Engineer: What is the target, and where does the binder sit?

Analyst: It is a plant protein from Petrosaviidae, cytochrome b561 and DOMON domain-containing protein At5g47530-like, possibly just one domain of it. The site consists largely of loops and strands, with hydrophobic side chains beside accessible backbone. All structures and outcomes here are model predictions, not experimental findings.

Engineer: The target sequence is MASQFKVVLIFTMAVSSFLSSSVAQQTCSSYTFSNNKAFNSCTELPHLGASLYYTLAPSSDTINVAFKAPQSSDGWVAWGLNPKSTKMVGSQAIVAFFHSNGSMIAYPTQLDSYAPSMAPEDLSFPVSDMAAEYVKNEMIIYATLKLPGGSTKFNHVWQEGSSVANDVPQAHSTSGGNIESLGTIDFQ

The starting minibinder, 67 residues long, is DEEFDRKMKNPRARAFLMEGLELLRTGKYTKRQVIDWLYDESRKRGLGISRRVGEKFMEWLDIHVMY

Here is the predicted structure of the unmutated complex.
């Protein structure tokens, strides 16, 4: 009787351990993108439920990225780099939202102040293949970037805002995770 | 900075400092003008925001606020 209970308990704990280990893997790695898009690496970001996916080919300065974050269809998301400082101000970002024409859009912008125009503006480094998607209450930004300055390490920033008015993203909240949504990323 | 950190953890003081951000967002005022307003207005409201706390708040905004 006692030895049978011991064996059953050990077996149950071992099964639980395997399941816990499988669940402990990065959740971002289990996501399947549309249109056969795939990325070599991903990182779950520490705020806003966001994830960054990236592929930097060997001996290349060009990176394919996807930024994914929870958001309502009324809101917007942004991801970008600050090649010059560790601050939010001065960041160069790609913004996505549902345009009034009914399509998800992605566009580049400069975030030089606390009241940026949010108007389209080229970044200081080449960006191409910008697109956006809305899937299961998440917004996804796709882009191809030529990384500046010969580095693979960058200061990056991300945000979400709850509203868009007349196709212009509105100011994000300062009472939640937005104010902590910055850090460093190494694409290698 | 212990004083700034205490004010940011206090909900009333933090909400008041965020009114300073809204003034900056109008595009009508400099950082110095907003710092002086925060100082003067805090006295009227019994909040006691020093000019030094206002200066630290401007530094904090540069780091933590995108839009």
């Amino acid at each position: 009787m006692a030895s049978q209970f011991k064996v059953v308990l050990i077996f149950t704990m071992a099964v639980s351990s395997f399941l816990s280990s499988s669940v402990a893997q990065q959740t971002c790695s289990s996501y399947t993108f549309s249109n056969n898009k795939a990325f070599n690496s991903c990182t779950e970001l520490p705020h806003l439920g966001a994830s960054l996916y990236y592929t930097l080919a060997p001996s290349s300065d060009t990176i394919n990225v996807a930024f994914k974050a929870p958001q309502s269809s009324d809101g917007w998301v942004a991801w970008g780099l600050n090649p010059k400082s560790t601050k939010m101000v001065g960041s160069q970002a790609i913004v996505a939202f549902f345009h009034s024409n009914g399509s998800m859009i992605a566009y580049p912008t400069q975030l030089d102040s606390y009241a940026p125009s949010m108007a389209p503006e080229d970044l200081s480094f080449p960006v191409s293949d910008m697109a956006a998607e809305y899937v299961k209450n998440e917004m996804i930004i796709y882009a191809t970037l030529k990384l500046p300055g010969g580095s693979t390490k960058f200061n990056h920033v991300w945000q979400e805002g709850s509203s868009v008015a007349n196709d212009v993203p509105q100011a994000h909240s300062t009472s939640g995770g937005n104010i902590e949504s910055l850090g460093t990323i190494d694409f290698q | 900075d212990e004083e700034f950190d205490r004010k940011m953890k206090n909900p009333r003081a933090r909400a008041f400092l965020m009114e300073g951000l809204e003034l900056l967002r109008t595009g009508k005022y400099t950082k110095r003008q907003v710092i002086d307003w925060l100082y003067d207005e805090s006295r009227k409201r019994g909040l006691g925001i020093s000019r030094r706390v206002g200066e630290k708040f401007m530094e904090w905004l540069d780091i933590h606020v995108m839009y």

How do they meet?

Analyst: The binder uses helix 2, helix 4 and its tail. Its Leu21, Leu24, Arg25, Leu61 and Val65 gather around target Tyr114, while its Trp60 and His64 rest on target Ile179. Binder Asp62 and Ile63 hydrogen-bond to the backbone of a target loop, and the tail's Met66 and Tyr67 lie among mostly hydrophobic residues.

Engineer: What do R14F and L21K in helix 2 do, together with K31R in helix 3?

Analyst: This variant is expected to be a much weaker binder than the start. Originally, binder Arg14 hydrogen-bonds to target Thr174's backbone, Leu21 lies against target Tyr114, and Lys31 grazes that tyrosine. The variant cannot be placed reliably. Putting a charge against the ring may hurt, but the mutations cannot be separated.

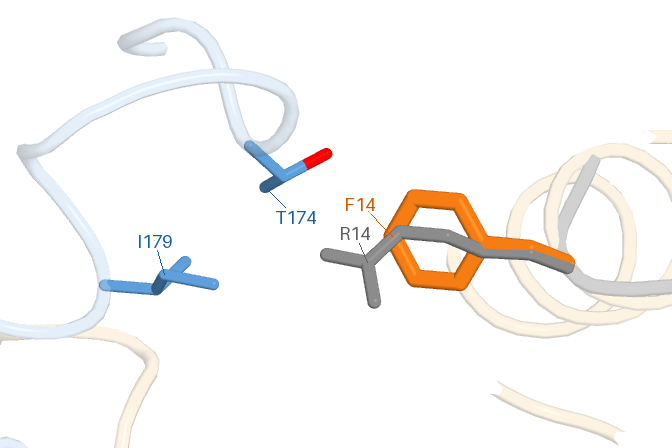
R14F overlaid on the earlier pose near target Thr174 and Ile179, with the old side chain gray, the new orange and target residues blue. Dashes in these pictures mark polar contacts in a single prediction; only those that persist from model to model count as bonds in the text.

Engineer: And R25E alone, in helix 2?

Analyst: A much weaker binder is expected. Binder Arg25 leans on target Tyr114, whereas glutamate leaves the binding pose uncertain. Arginine's long, positively charged side chain plausibly suits an aromatic neighbor better than a shorter, negative one.

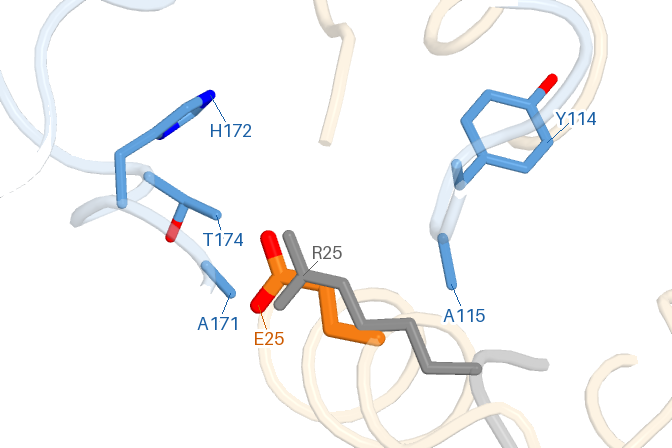
R25E beside target Tyr114, Ala115, Ala171 and His172.

Engineer: What about L17M, in the same helix?

Analyst: Predicted binding is about the same, so the start remains the incumbent, meaning the best design so far. Neither leucine nor methionine keeps a steady contact with the target, which probably explains the indifference.

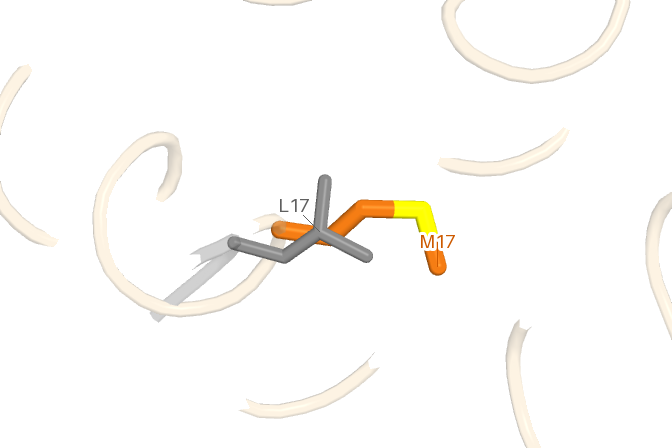
L17M, with no target residue near enough to draw.

Engineer: How does D62L, in helix 4, fare?

Analyst: It is expected to be a weaker binder. Binder Asp62 pairs its backbone with target Met88 and Val89, and hydrogen-bonds to target Tyr114 through both backbone and side chain. Leucine's side chain cannot hydrogen-bond, a possible reason why no dependable pose emerges.

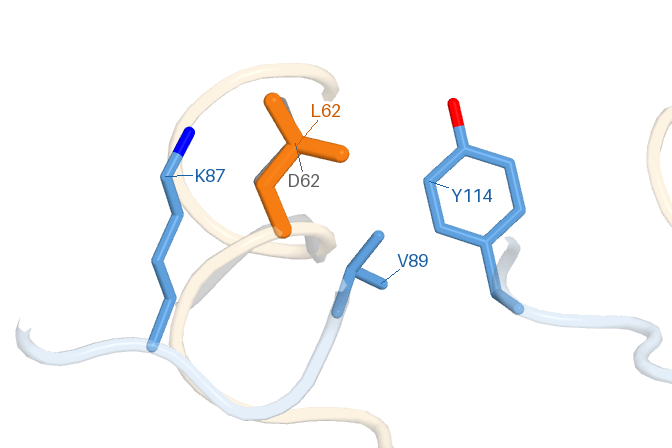
D62L near target Lys87, Val89 and Tyr114.

Engineer: And a polar residue there, D62T?

Analyst: That too is expected to be a weaker binder than the incumbent, and its placement is unresolved. Threonine has a hydroxyl, but it apparently cannot stand in for aspartate's carboxylate beside target Tyr114.

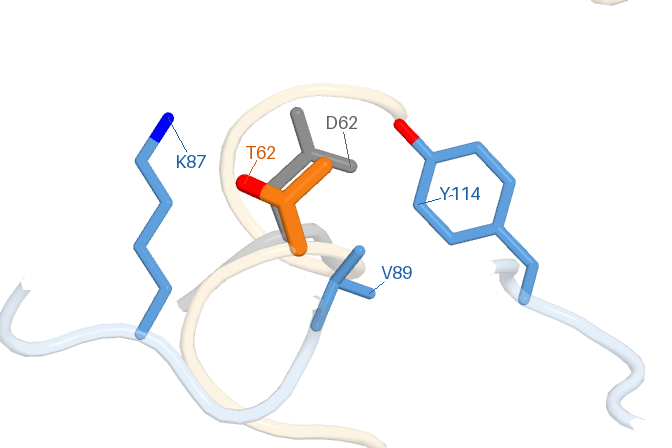
D62T near target Lys87, Val89 and Tyr114.

Engineer: What happens with Y67I, at the tip of the tail?

Analyst: This is expected to be a much stronger binder, and it becomes the incumbent. Isoleucine keeps tyrosine's contacts with target Trp76, Met118, Pro169, Gln170 and Ala171, and its backbone hydrogen bond to His172. It gives up target Ala115, Pro116 and the hydrogen bond to Pro169. Meanwhile, binder Ile63 gains target Lys87, and binder Met66 gains target Trp76 and Ala78. A wholly nonpolar side chain may let the tail settle better.

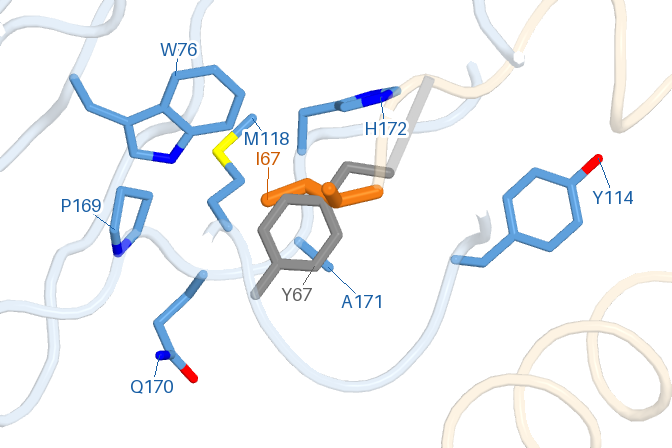
Y67I among target Trp76, Met118, Pro169 and His172.

Engineer: From there, what about D40K in helix 3, I63T in helix 4, and I67Y?

Analyst: The expectation is a much weaker binder. Position 40 has no steady target contact either way. Binder Thr63 still touches target Lys87 but loses the backbone bond to Met88, while Tyr67 recovers its bond to target Pro169. Binder Arg25 gains contacts, but Arg14 and Met18 release target Thr174, and His64 loses its bond to target Ile179. Undoing Y67I probably contributes, though I63T may too.

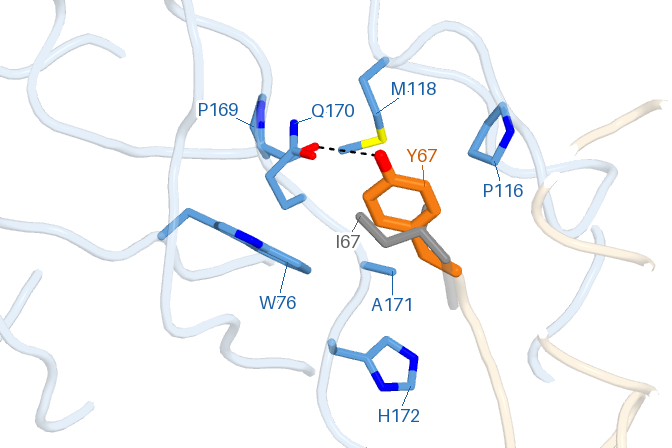
I67Y among target Trp76, Pro116, Met118 and Pro169.

Engineer: How about V65Q, in the tail?

Analyst: It is expected to be a far weaker binder. Binder Val65 nestles against target Tyr114 and His172; with glutamine, no trustworthy arrangement appears. The space beside those rings seems to suit something compact and nonpolar over a long amide.

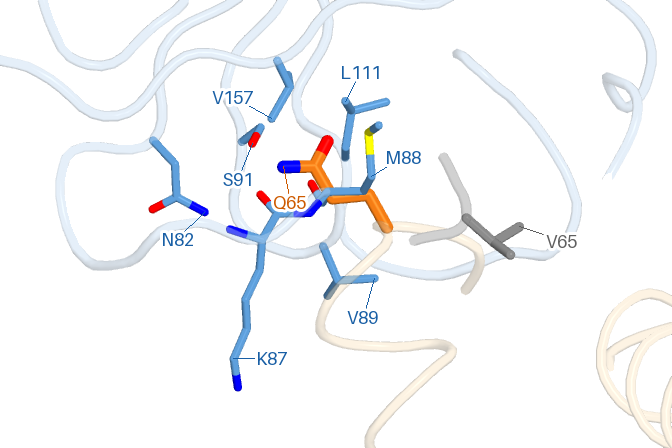
V65Q overlaid on the earlier pose, with target Lys87, Met88, Val89 and Leu111.

Engineer: What does I67H give?

Analyst: A much weaker binder, by prediction. Binder Ile67 sits against target Trp76 and Met118, but the histidine variant has no reliable pose. Its polar ring is probably a poor partner for those greasy side chains.

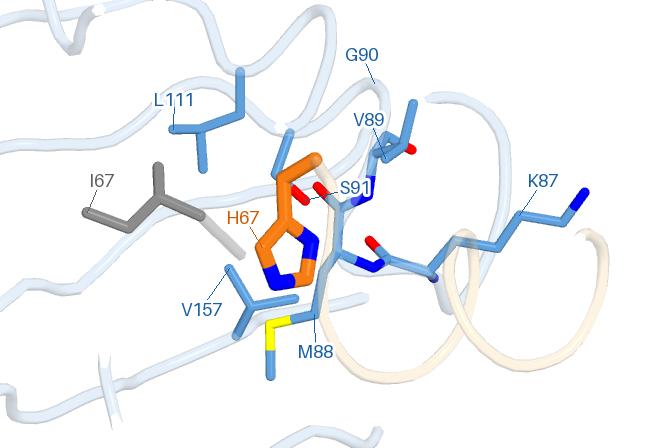
I67H overlaid on the earlier pose, with target Met88, Val89, Leu111 and Val157.

Engineer: Suppose K44R, in helix 3, accompanies I63T and I67Y?

Analyst: That variant is expected to be a much weaker binder. Neither residue at binder position 44 steadily meets the target. The contacts shift as in the D40K combination, including lost hydrogen bonds to target Met88, Thr174 and Ile179. This points toward the shared mutations without dividing the blame between them.

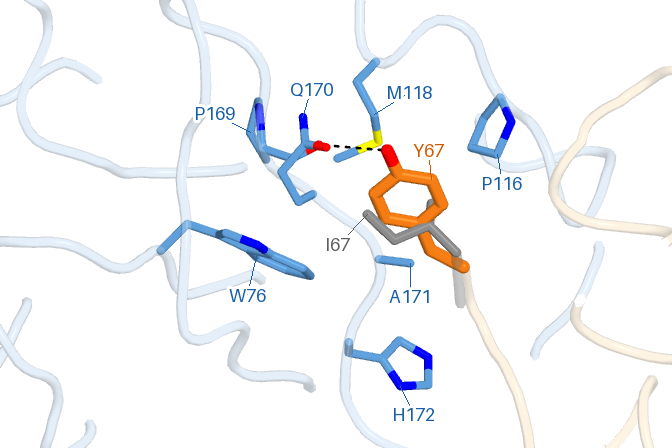
I67Y beside target Trp76, Pro169, Ala171 and His172.

Engineer: And R14V by itself?

Analyst: A weaker binder is expected. Valine cannot supply arginine's side-chain hydrogen bond to target Thr174's backbone, and it finds no lasting contact instead. Binder Arg25 gains target Ala171, but binder Met66 loses target Val157, so the cost may extend beyond the missing bond.

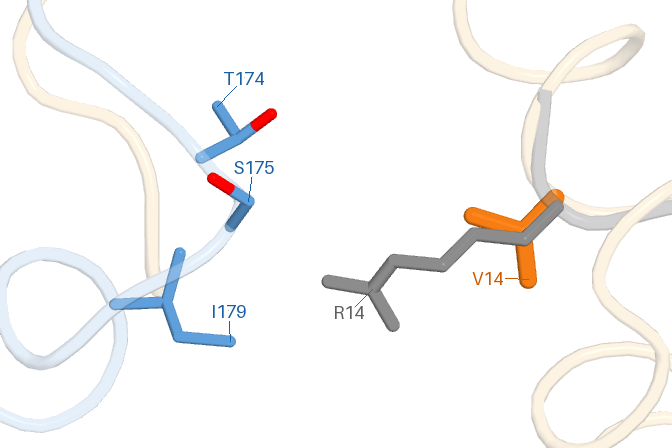
R14V near target Thr174, Ser175 and Ile179.

Engineer: What about L21Y and R25Y, with W60L in helix 4?

Analyst: Together they are expected to make a much weaker binder. In the incumbent, Leu21 touches target Tyr114, Arg25 only brushes that area, and Trp60 covers target Ile179. The variant's position is uncertain. Crowding around Tyr114 and reduced cover for Ile179 are both possible causes.

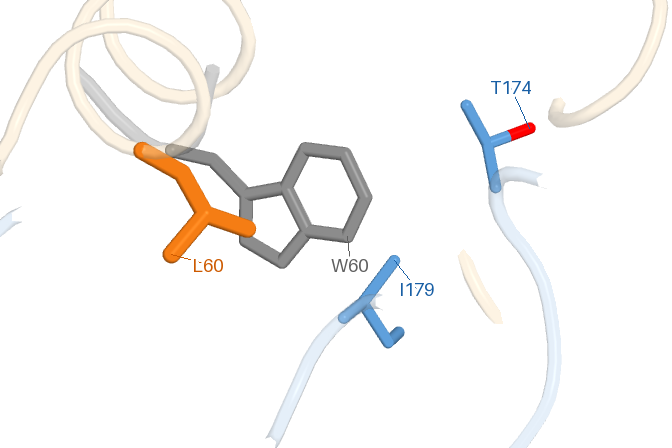
W60L overlaid on the earlier pose, near target Thr174 and Ile179.

Engineer: And L21V and R25E, with M58I in helix 4?

Analyst: This is also expected to be a far weaker binder, with no convincing pose. Valine shortens binder Leu21's reach toward target Tyr114, which binder Met58 only skims. R25E was damaging alone in the starting design and may be enough here, although the others could add to it.

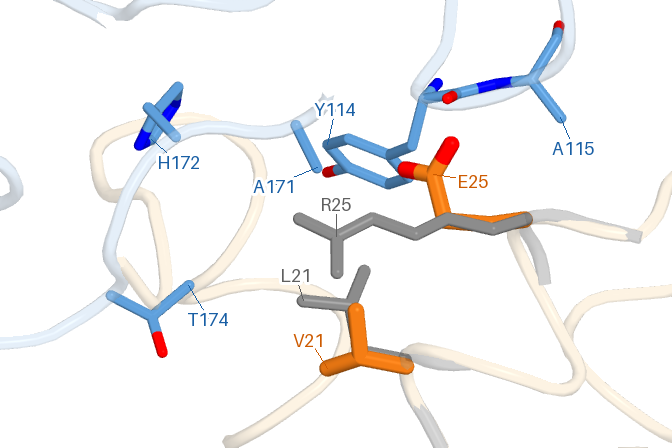
R25E and L21V overlaid on the earlier pose, near target Tyr114, Ala115 and Ala171.

Engineer: What does I63V do?

Analyst: It is expected to be a weaker binder. Valine is one carbon smaller, yet retains both the packing against target Lys87 and the backbone bond to target Met88. The contacts do not explain this result.

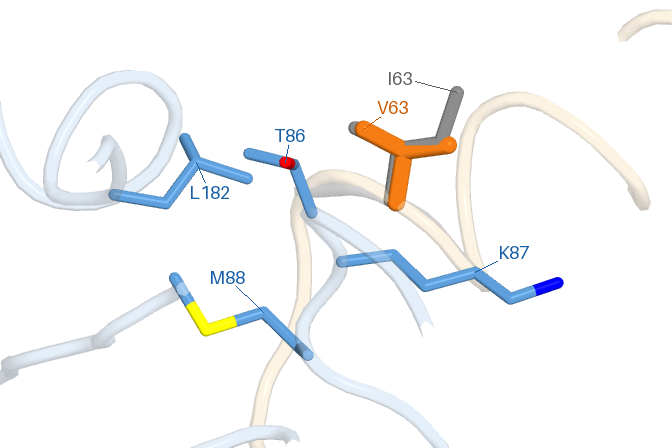
I63V beside target Thr86, Lys87, Met88 and Leu182.

Engineer: How does D62E compare?

Analyst: The prediction is a much weaker binder. Glutamate keeps the backbone bonds to target Met88 and Val89 and adds a salt bridge to target Lys87. However, the hydrogen bonds to target Tyr114 disappear, as does binder Val65's contact with it. Taken with leucine and threonine, this suggests that the position needs a carboxylate at aspartate's particular reach.

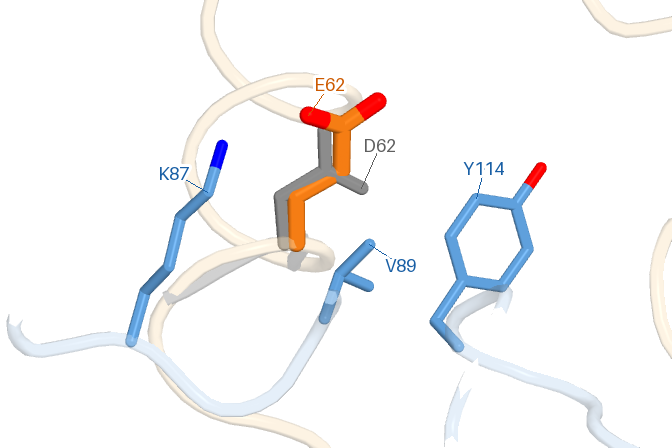
D62E near target Lys87, Val89 and Tyr114.

Engineer: What about R25K and T26W in helix 2, plus I67E?

Analyst: This combination is expected to be a much weaker binder, and it cannot be positioned with confidence. In the incumbent, Arg25 and Thr26 make only glancing contact around target Ala115, while Ile67 is well packed. A charge beside target Trp76 and Met118 is a likely problem, but it is not isolated here.

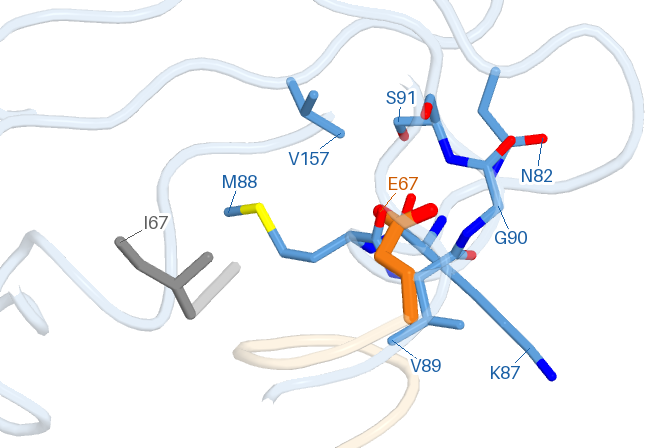
I67E overlaid on the earlier pose, with target Lys87, Met88, Val89 and Val157.

Engineer: And L17M with the loop mutation I49V and I67F?

Analyst: This variant is expected to be a stronger binder, and all its mutations pass into the new incumbent. Binder positions 17 and 49 have no steady target contact before or after. Phe67 adds target Leu111, Tyr114 and Pro116, loses Pro169, and keeps isoleucine's other contacts. Binder Arg25 now presses on target Tyr114 and Ala171 and hydrogen-bonds to His172's backbone. In exchange, binder Arg14, Ile63 and Met66 lose target Thr174, Lys87 and Trp76, respectively. A nonpolar ring plausibly fills the site more fully, and L17M alone changed little earlier, but no variant isolates I67F.

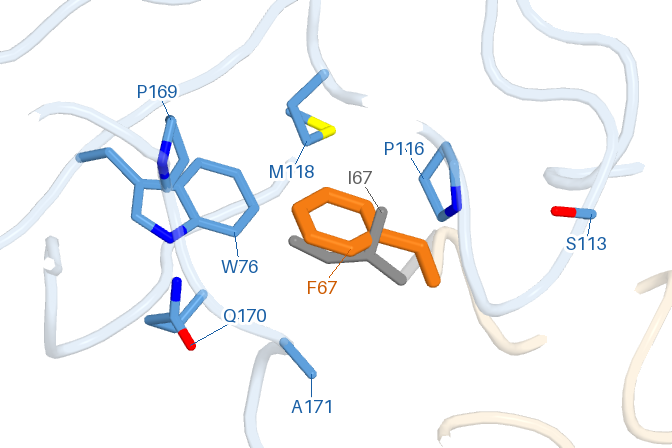
I67F among target Trp76, Pro116, Met118 and Ala171.

Engineer: Which design is best overall?

Analyst: The one carrying L17M, I49V and Y67F relative to the start: DEEFDRKMKNPRARAFMMEGLELLRTGKYTKRQVIDWLYDESRKRGLGVSRRVGEKFMEWLDIHVMF

It is expected to be a much stronger binder than the starting design, and its interface is predicted with confidence.

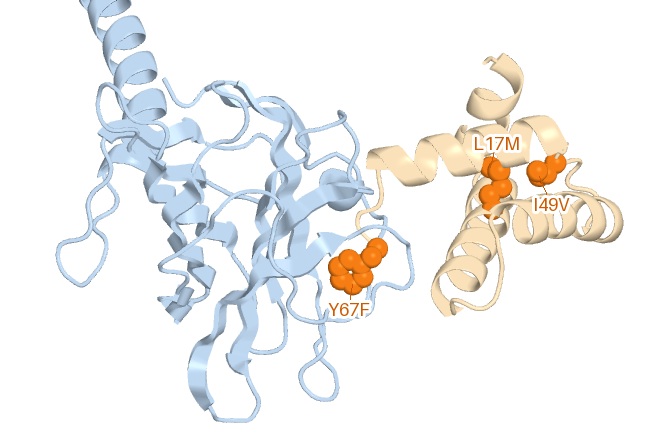
The final complex, with the target pale blue, the binder pale orange and side chains that differ from the start as orange spheres.

Engineer: So what does this target want from a binder?

Analyst: The predictions favor a hydrophobic tail held by backbone hydrogen bonds. At binder position 67, that means isoleucine or phenylalanine against target Trp76 and Met118. Binder Met66 also packs extensively, though no alternative is tested. Around target Tyr114, they favor the binder's compact Val65, short acidic Asp62 and long basic Arg25. Isoleucine is preferred at binder position 63, and arginine over valine at 14, although Arg14's hydrogen bond is absent from the final design. Binder Leu21 and Trp60 supply hydrophobic cover for target Tyr114 and Ile179, but change only in combinations, so their individual importance is less certain.

The predictions argue against polar replacements at binder positions 65 and 67, glutamate at 25, and trimming Ile63. They also disfavor replacing Asp62, even with a residue that keeps its charge and gains a salt bridge.